An exposed tryptophan and phenylalanine, set among acidic and basic side chains on loops and short stretches of helix, pose an awkward chemical problem. A binder has to cover the rings while accommodating charges of both signs right beside them. This site belongs to a thioredoxin domain-containing protein from Myxococcota, and the sequence shown may be one domain of it.

Target: MRSALGLTLALAALMGCGEARGPSGLDADPWLPRTEAELDARIEEARAQARASDRLVLLDFVADWCEDCREVVRLSKRHPARSVIEERYVVVYVEVGRFDRHRAWIERFGIDRIATLVILDPESGERVAQTTLEPITGGQRGLTSAQLAQWYRDPS

Starting design, a 68-residue minibinder: MEAVIEVRKRGDYYYGYKYVQDPDNPEERSRDYYAVVKGEEPARRMIAAFADIARREGLPYRVIFIEE

The two are predicted to dock like this:
């Protein structure tokens, strides 16, 4: 009657390695509001996934009334930006509502417009890059997936 | 000090700016916040968001609408 314990241990060991890569988070619902605890937990999960797969964490500060935010999400899901994100990032959407949710994160990074993209080092949790859309588009309308891919590939 | 929520409509797009100005120096203004939305309903939500910011700052605010 002791073979069941051995099988249980073997199953646990197999499951422990099966999700080291994990999804990029890009296809998650960007408009889903989170509590502060839920966001903190998601960011820590994203950092762990990024460490395990040699990726960085990409925070996308969004609200569903923001057209630029909708365009970044849409164009990030298309080639070539999608390929770069899936290779290099674990995405976390930070739904800010009326700039009233996640104020500690907003203040930490000086978020005064959306869309704003922030890249974190998963080991330290510190910011390594941040941008709004104006540097990406040169201040022009007509964001493209290629422009996003360029920044995602070489953020500065 | 007062907050100004300036909205410029160009086609279907509404360009929103929220800034603070000193009534004694109205030429000197900070551009605190910026967003772009498409459509009238999203514009109302953008204005409400900027108004909430002004309220949290403890400032009276006014809305300026410019159709171009």
């Amino acid at each position: 009657m002791r073979s069941a314990l051995g099988l249980t241990l073997a199953l646990a060991a197999l499951m422990g390695c099966g999700e080291a890569r994990g999804p990029s988070g890009l296809d998650a619902d960007p408009w889903l509001p989170r509590t502060e605890a839920e966001l903190d937990a998601r960011i820590e999960e994203a950092r762990a996934q990024a460490r395990a797969s040699d990726r960085l964490v990409l925070l996308d500060f969004v609200a569903d009334w923001c057209e630029d935010c909708r365009e970044v999400v849409r164009l990030s899901k298309r080639h070539p930006a999608r390929s770069v994100i899936e290779e290099r990032y674990v995405v976390v959407y930070v739904e800010v509502g009326r700039f009233d949710r996640h104020r500690a994160w907003i203040e930490r990074f000086g978020i005064d417009r959306i869309a704003t993209l922030v890249i974190l080092d998963p080991e330290s949790g510190e910011r390594v890059a941040q941008t709004t859309l104006e540097p990406i588009t040169g201040g022009q309308r007509g964001l493209t997936s290629a422009q996003l891919a360029q920044w995602y590939r070489d953020p500065s | 000090m007062e907050a100004v929520i300036e909205v410029r409509k160009r086609g279907d797009y509404y360009y929103g700016y929220k800034y603070v100005q000193d009534p004694d120096n109205p030429e000197e203004r900070s551009r605190d916040y910026y967003a772009v939305v498409k459509g009238e309903e999203p514009a109302r939500r953008m204005i409400a968001a900027f108004a909430d910011i002004a309220r949290r700052e403890g400032l009276p605010y006014r809305v300026i609408f410019i159709e171009e």

Every structure here is a computed model, and every gain, loss or lack of change in binding is likewise an estimate from computation, not a measurement.

The binder meets the target mainly through its third strand and first helix. The strand makes backbone hydrogen bonds to the target's Glu67 and Asp112, while the helix runs past the target's Asp64, Trp65, Arg98 and Phe99. Each candidate carries one or two mutations and is compared with the template, the best design up to that point.

The first candidate, R31V/D52E, is predicted to bind far more weakly than the starting design. The binder's Arg31, on the third strand, only grazes the target's Arg113, whereas Asp52 on the helix forms a salt bridge with the target's Arg98. Glutamate keeps the charge but adds a methylene, which may misplace the carboxylate. The candidate has no reliable bound model, however, and either mutation could be responsible.

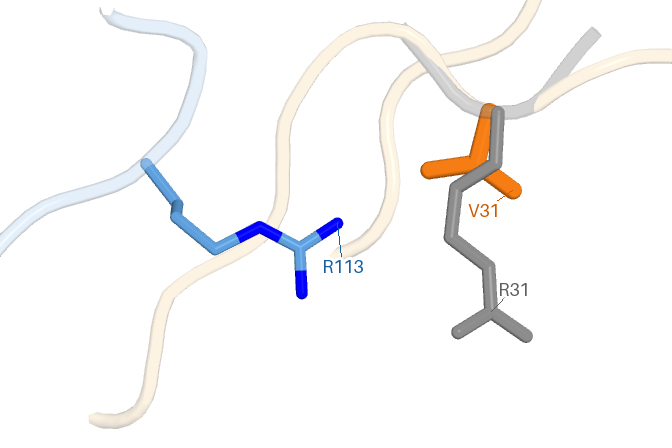
R31V, overlaid on the template's pose, with the old side chain in gray, the new one in orange and the target's Arg113 in blue. Dashes in these pictures mark polar contacts in a single prediction; only those that persist from model to model count as bonds in the text.

With Y33A, predicted binding is sharply reduced. The binder's Tyr33 extends from the third strand to lie against the target's Phe99 and Asp112. A tyrosine can offer a broad ring to a hydrophobic neighbor while tolerating polar surroundings. Alanine reaches much less far, and the lost coverage plausibly explains why no dependable complex emerges.

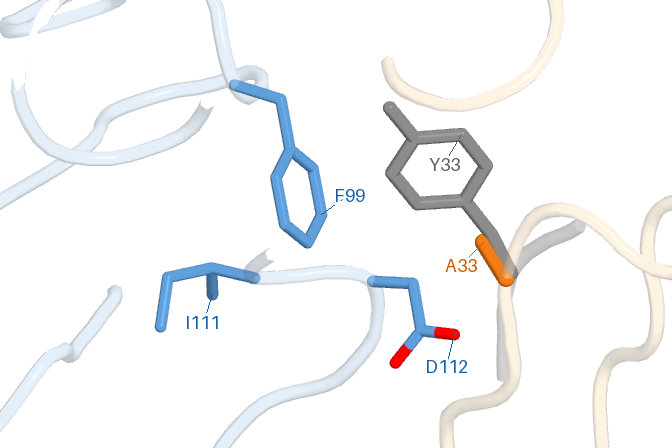
Y33A, overlaid on the template's pose, beside the target's Phe99, Ile111 and Asp112.

R56I also leaves predicted binding much reduced. The binder's Arg56, on the helix, hydrogen-bonds to the backbone of the target's Arg98 and Phe99 and rests against Asp100, though it also sits near the positive charge of Arg103. Isoleucine removes that possible repulsion but cannot donate side-chain hydrogen bonds. The placement of the binder becomes uncertain, suggesting that the arginine's contacts outweigh its awkward neighbor.

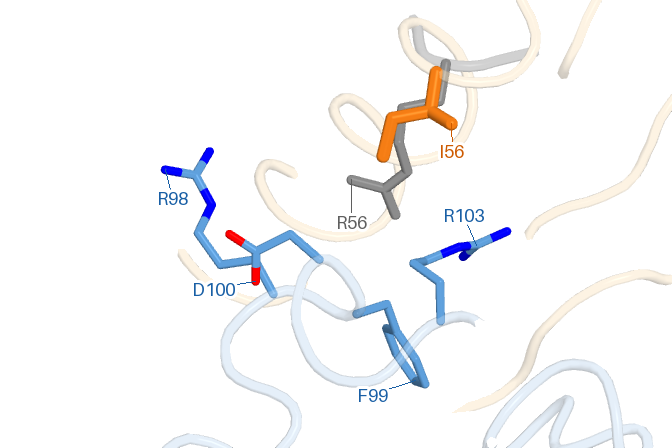
R56I near the target's Arg98, Phe99, Asp100 and Arg103.

A48K/D52E is expected to bind far more weakly. On the binder's helix, Ala48 is in marginal contact with the target's Arg98, the salt-bridge partner of Asp52. A lysine there could repel Arg98 or compete for the neighboring acid, although there is no trustworthy pose to check this against. Both candidates containing D52E fare badly, which casts suspicion on it, but each carries a second mutation.

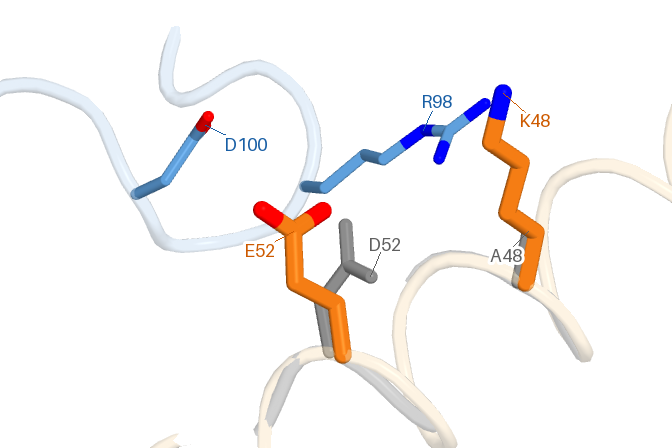
A48K/D52E, overlaid on the template's pose, with the target's Arg98 and Asp100.

For I53R/R56K, predicted binding is again greatly reduced. The binder's Ile53 gives the target's Phe99 a nonpolar contact from the helix, and arginine would bring a charge to that spot. Lysine at 56 stays positive but lacks the flat guanidinium group that can donate several hydrogen bonds at once. No convincing complex is modelled, and the two effects cannot be separated.

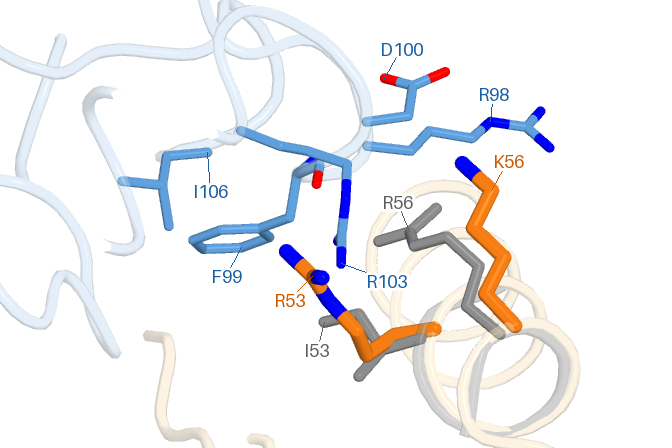
I53R/R56K, overlaid on the template's pose, with the target's Arg98, Phe99, Asp100, Arg103 and Ile106.

P42M is predicted to bind more tightly, by a clear margin. Pro42, near the start of the binder's helix, hardly reaches the target's Trp65, but methionine settles against it. The long, flexible thioether side chain suits an indole ring and probably buries more of it. The binder's Val36 also gains a contact with the target's Asp68. This candidate becomes the template.

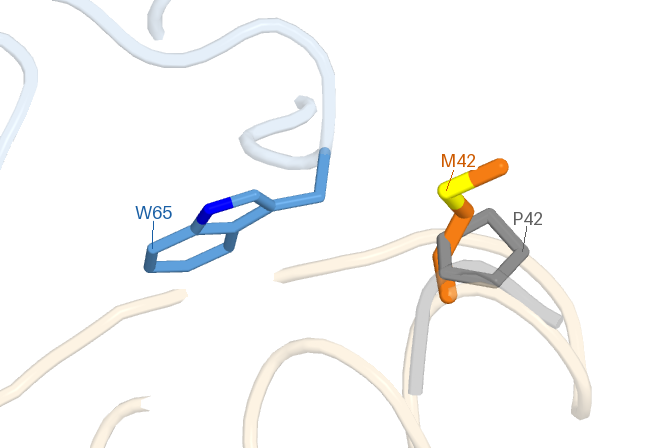
P42M beside the target's Trp65.

Against the new template, R45S is predicted to bind much more weakly. Arg45 does two jobs from the binder's helix, forming a salt bridge with the target's Asp64 and lying against Trp65. Serine still touches the tryptophan, but the salt bridge is gone, as is the contact between the binder's Val36 and the target's Asp68. Merely touching the ring appears to be a poor substitute for a long, charged side chain.

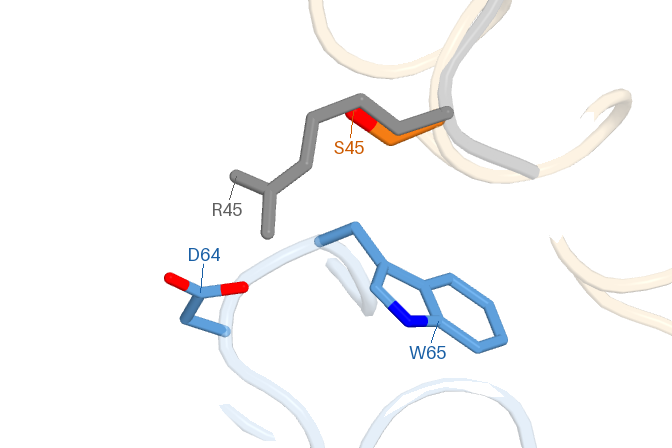
R45S with the target's Asp64 and Trp65.

Y34W brings a large reduction in predicted binding. The binder's Tyr34 pairs backbone to backbone with the target's Asp112 and leans on Arg113. Tryptophan keeps the Arg113 contact and reaches Phe99, but the main-chain pairing gives way to a different hydrogen bond with the Asp112 backbone. The binder's Tyr33 loses both Phe99 and Asp112, and its Tyr15 loses the target's Arg141.

New salt bridges appear, from the binder's Lys18 to the target's Asp112 and from the binder's Asp32 to the target's Arg113, although Lys18 also approaches the like charge of Arg113. The larger ring seems to shift how the strand sits, and the added charge pairs do not make up for it.

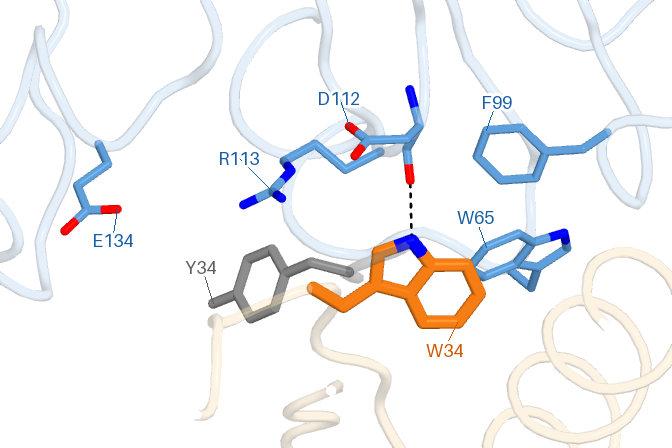
Y34W among the target's Trp65, Phe99, Asp112, Arg113 and Glu134.

Predicted binding is heavily reduced by R56H. Histidine at this helix position touches the target's Arg103, but keeps neither the hydrogen bonds to the Arg98 and Phe99 backbone nor the contact with Asp100. The binder's Asp52 also ends up near the target's Asp100, acid beside acid. Histidine can donate a hydrogen bond, yet it is probably too short to do so where arginine does.

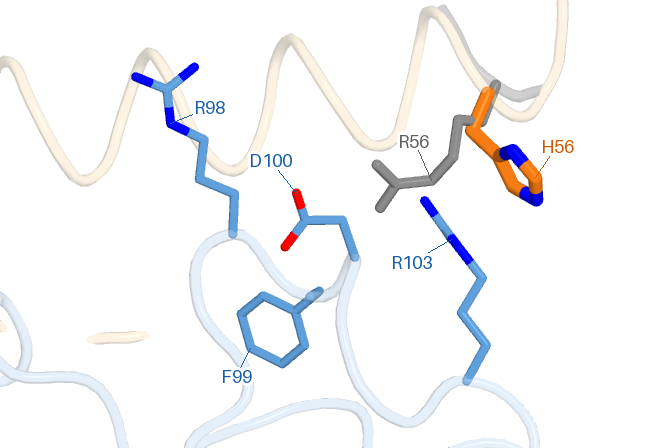
R56H near the target's Arg98, Phe99, Asp100 and Arg103.

R45A gives a candidate expected to bind far more weakly. Alanine on the binder's helix has no charge for the target's Asp64 and little surface for Trp65, and no reliable pose is found. Together with the serine result, this suggests that the position needs the reach and charge that arginine supplies.

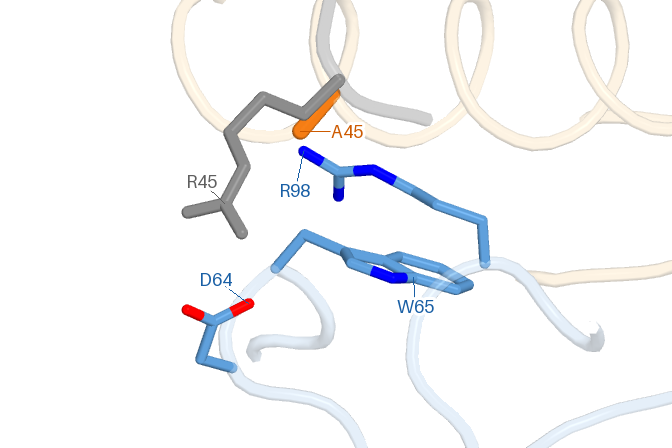
R45A with the target's Asp64, Trp65 and Arg98.

With K38M, predicted binding is steeply reduced. Lys38, on the binder's third strand, lies against the target's Glu67 without a defined salt bridge. Methionine has a similar shape but no charge, and the complex can no longer be modelled with confidence. Electrostatic attraction to this acidic patch may matter, though the one contact does not fully explain so large an effect.

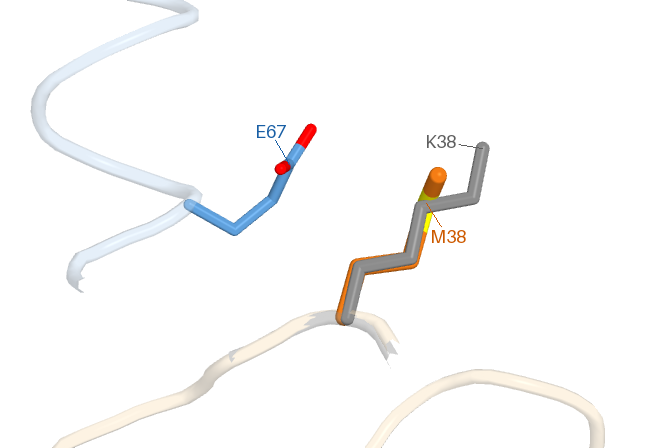
K38M, overlaid on the template's pose, beside the target's Glu67.

Y13A is predicted to bind much more weakly. Tyr13 reaches from the binder's second strand to the target's Glu67, and alanine makes no consistent contact at all. Two other contacts disappear, those of the binder's Tyr15 with the target's Arg141 and the binder's Val36 with the target's Asp68. The ring may therefore help seat this whole edge of the sheet.

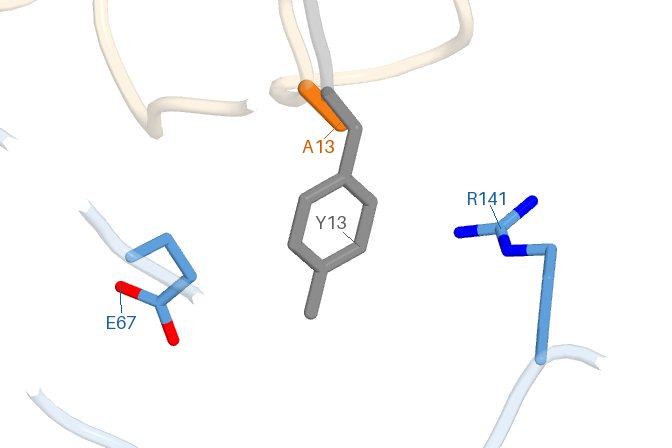
Y13A with the target's Glu67 and Arg141.

R56S leaves predicted binding far reduced. Serine is polar, but from the binder's helix its hydroxyl is unlikely to reach the backbone of the target's Arg98 and Phe99, and the binder finds no convincing placement. As with histidine, hydrogen-bonding ability without the length seems insufficient.

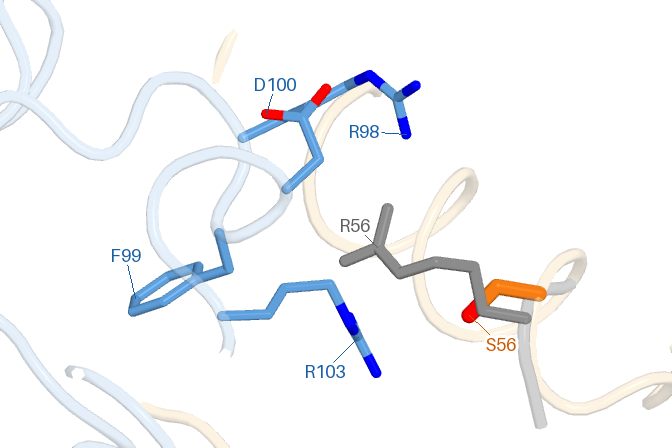
R56S near the target's Arg98, Phe99, Asp100 and Arg103.

V37A/A43V greatly improves predicted binding. On the binder's third strand, Val37 sits against the target's Trp65, while the smaller alanine only brushes Trp65 and Glu67. Position 43, on the binder's helix, has no consistent target contact as either alanine or valine. Elsewhere, the binder's Tyr13 gains a contact with the target's Arg141.

These contacts do little to explain the size of the gain. Trimming the strand while enlarging the helix might repack the binder and present its surface better, but that is conjecture, and neither mutation can be credited alone. Both are carried into the new template.

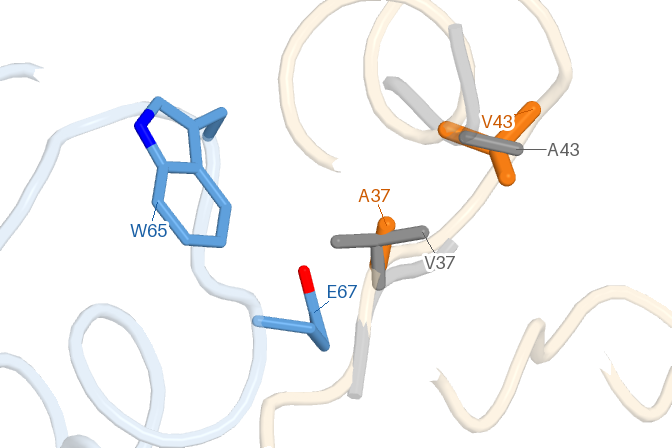
V37A/A43V with the target's Trp65 and Glu67.

Relative to this template, M42V is predicted to bind far more weakly. Valine on the binder's helix still contacts the target's Trp65, and no other contact is seen to change. A short, branched side chain probably covers the indole less well than methionine, which would also fit the poorer result with proline. Nonpolar character alone does not appear to be enough.

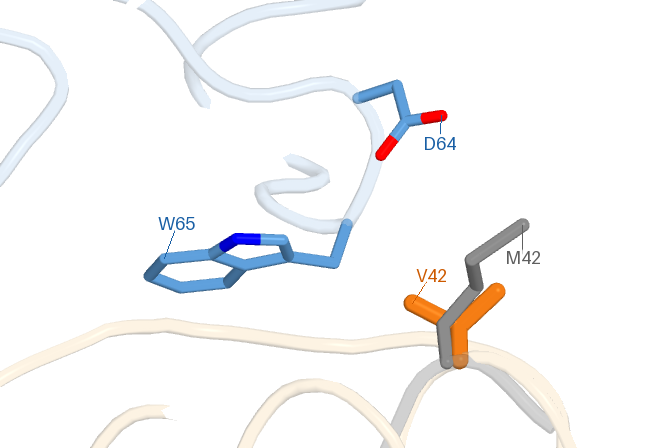
M42V with the target's Asp64 and Trp65.

For R45K/R56A, predicted binding is severely reduced. Neither new residue on the binder's helix keeps a consistent target contact, so the salt bridge to Asp64, the arginine's contact with Trp65 and the hydrogen bonds to the Arg98 and Phe99 backbone all vanish. The binder's Tyr33 also leaves the target's Phe99. Since position 56 is sensitive by itself, this candidate cannot show whether lysine alone would serve at 45.

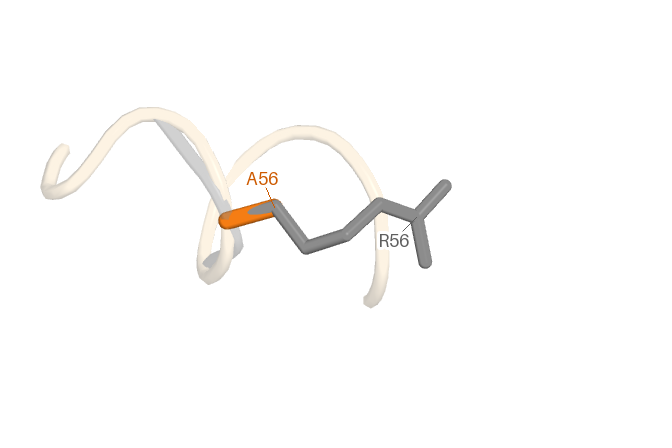
R56A, with the template laid onto the candidate's pose and no target residue near enough to be drawn.

M46Y is expected to bind much more weakly. Met46 is another of the binder's helix residues in contact with the target's Trp65. Tyrosine might stack with an indole in an open site, but here its rigid ring may not fit the space that a flexible methionine occupies. With no dependable pose, crowding remains an inference.

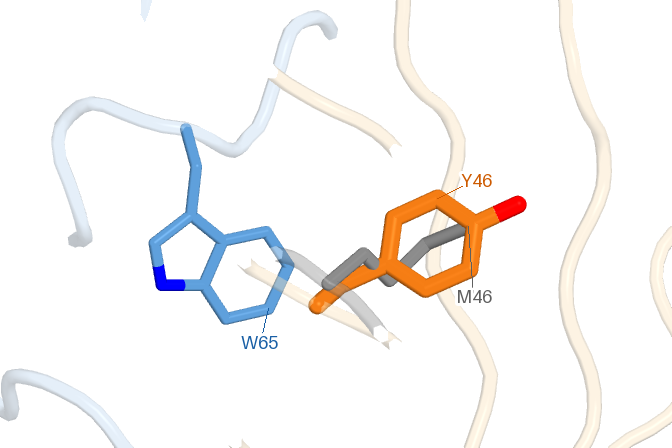
M46Y, overlaid on the template's pose, beside the target's Trp65.

A37V/M42P strongly reduces predicted binding. It restores two of the binder's starting residues around the target's Trp65, replacing the lightly touching Ala37 and the well-seated Met42, and no reliable complex results. Only Val43 now differs from the starting design, so that mutation alone evidently does not sustain the gain. Losing methionine probably contributes, but the share due to position 37 is unresolved.

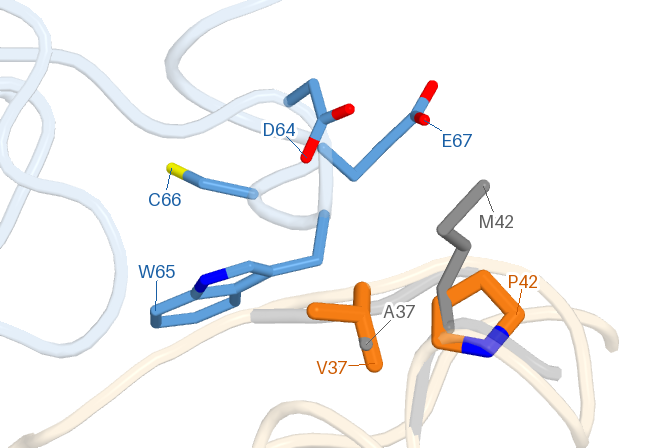
A37V/M42P, overlaid on the template's pose, with the target's Asp64, Trp65, Cys66 and Glu67.

The best design overall carries V37A/P42M/A43V. It is predicted to bind far more tightly than the starting design, and its interface is modelled with confidence.

Final design: MEAVIEVRKRGDYYYGYKYVQDPDNPEERSRDYYAVAKGEEMVRRMIAAFADIARREGLPYRVIFIEE

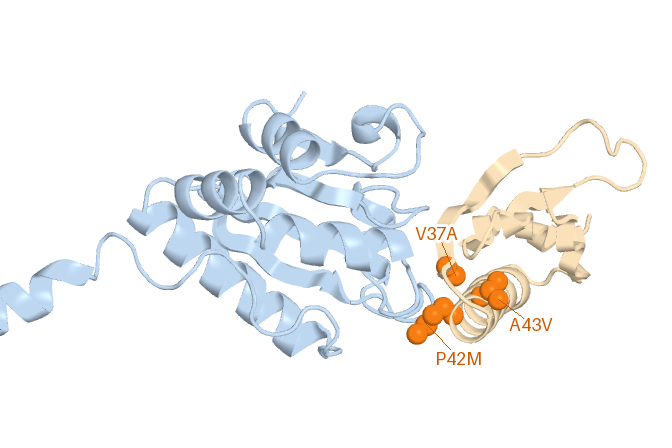
The final complex, with the target in pale blue, the binder in pale orange and the side chains that differ from the start as orange spheres.

The predictions favor a binder that surrounds the target's Trp65 with flexible methionines at 42 and 46, alongside the small Ala35 and Ala49, and with Ala37 and Val43 kept as a pair. They favor arginine at 45, to serve both Trp65 and Asp64, and at 56, to reach the backbone of Arg98 and Phe99. The binder's Asp52 and Ile53 are worth retaining opposite the target's Arg98 and Phe99, although neither is tested alone.

On the binder's sheet, the models favor Tyr33 against the target's Phe99 and Asp112, Tyr13 and Lys38 beside Glu67, and intact backbone pairing from Tyr34 to Asp112 and from Val36 to Glu67. The changes to avoid, by these predictions, are shortening either helix arginine, removing the rings at 13 or 33, neutralizing 38, placing valine or proline at 42, and introducing bulkier aromatics at 34 or 46.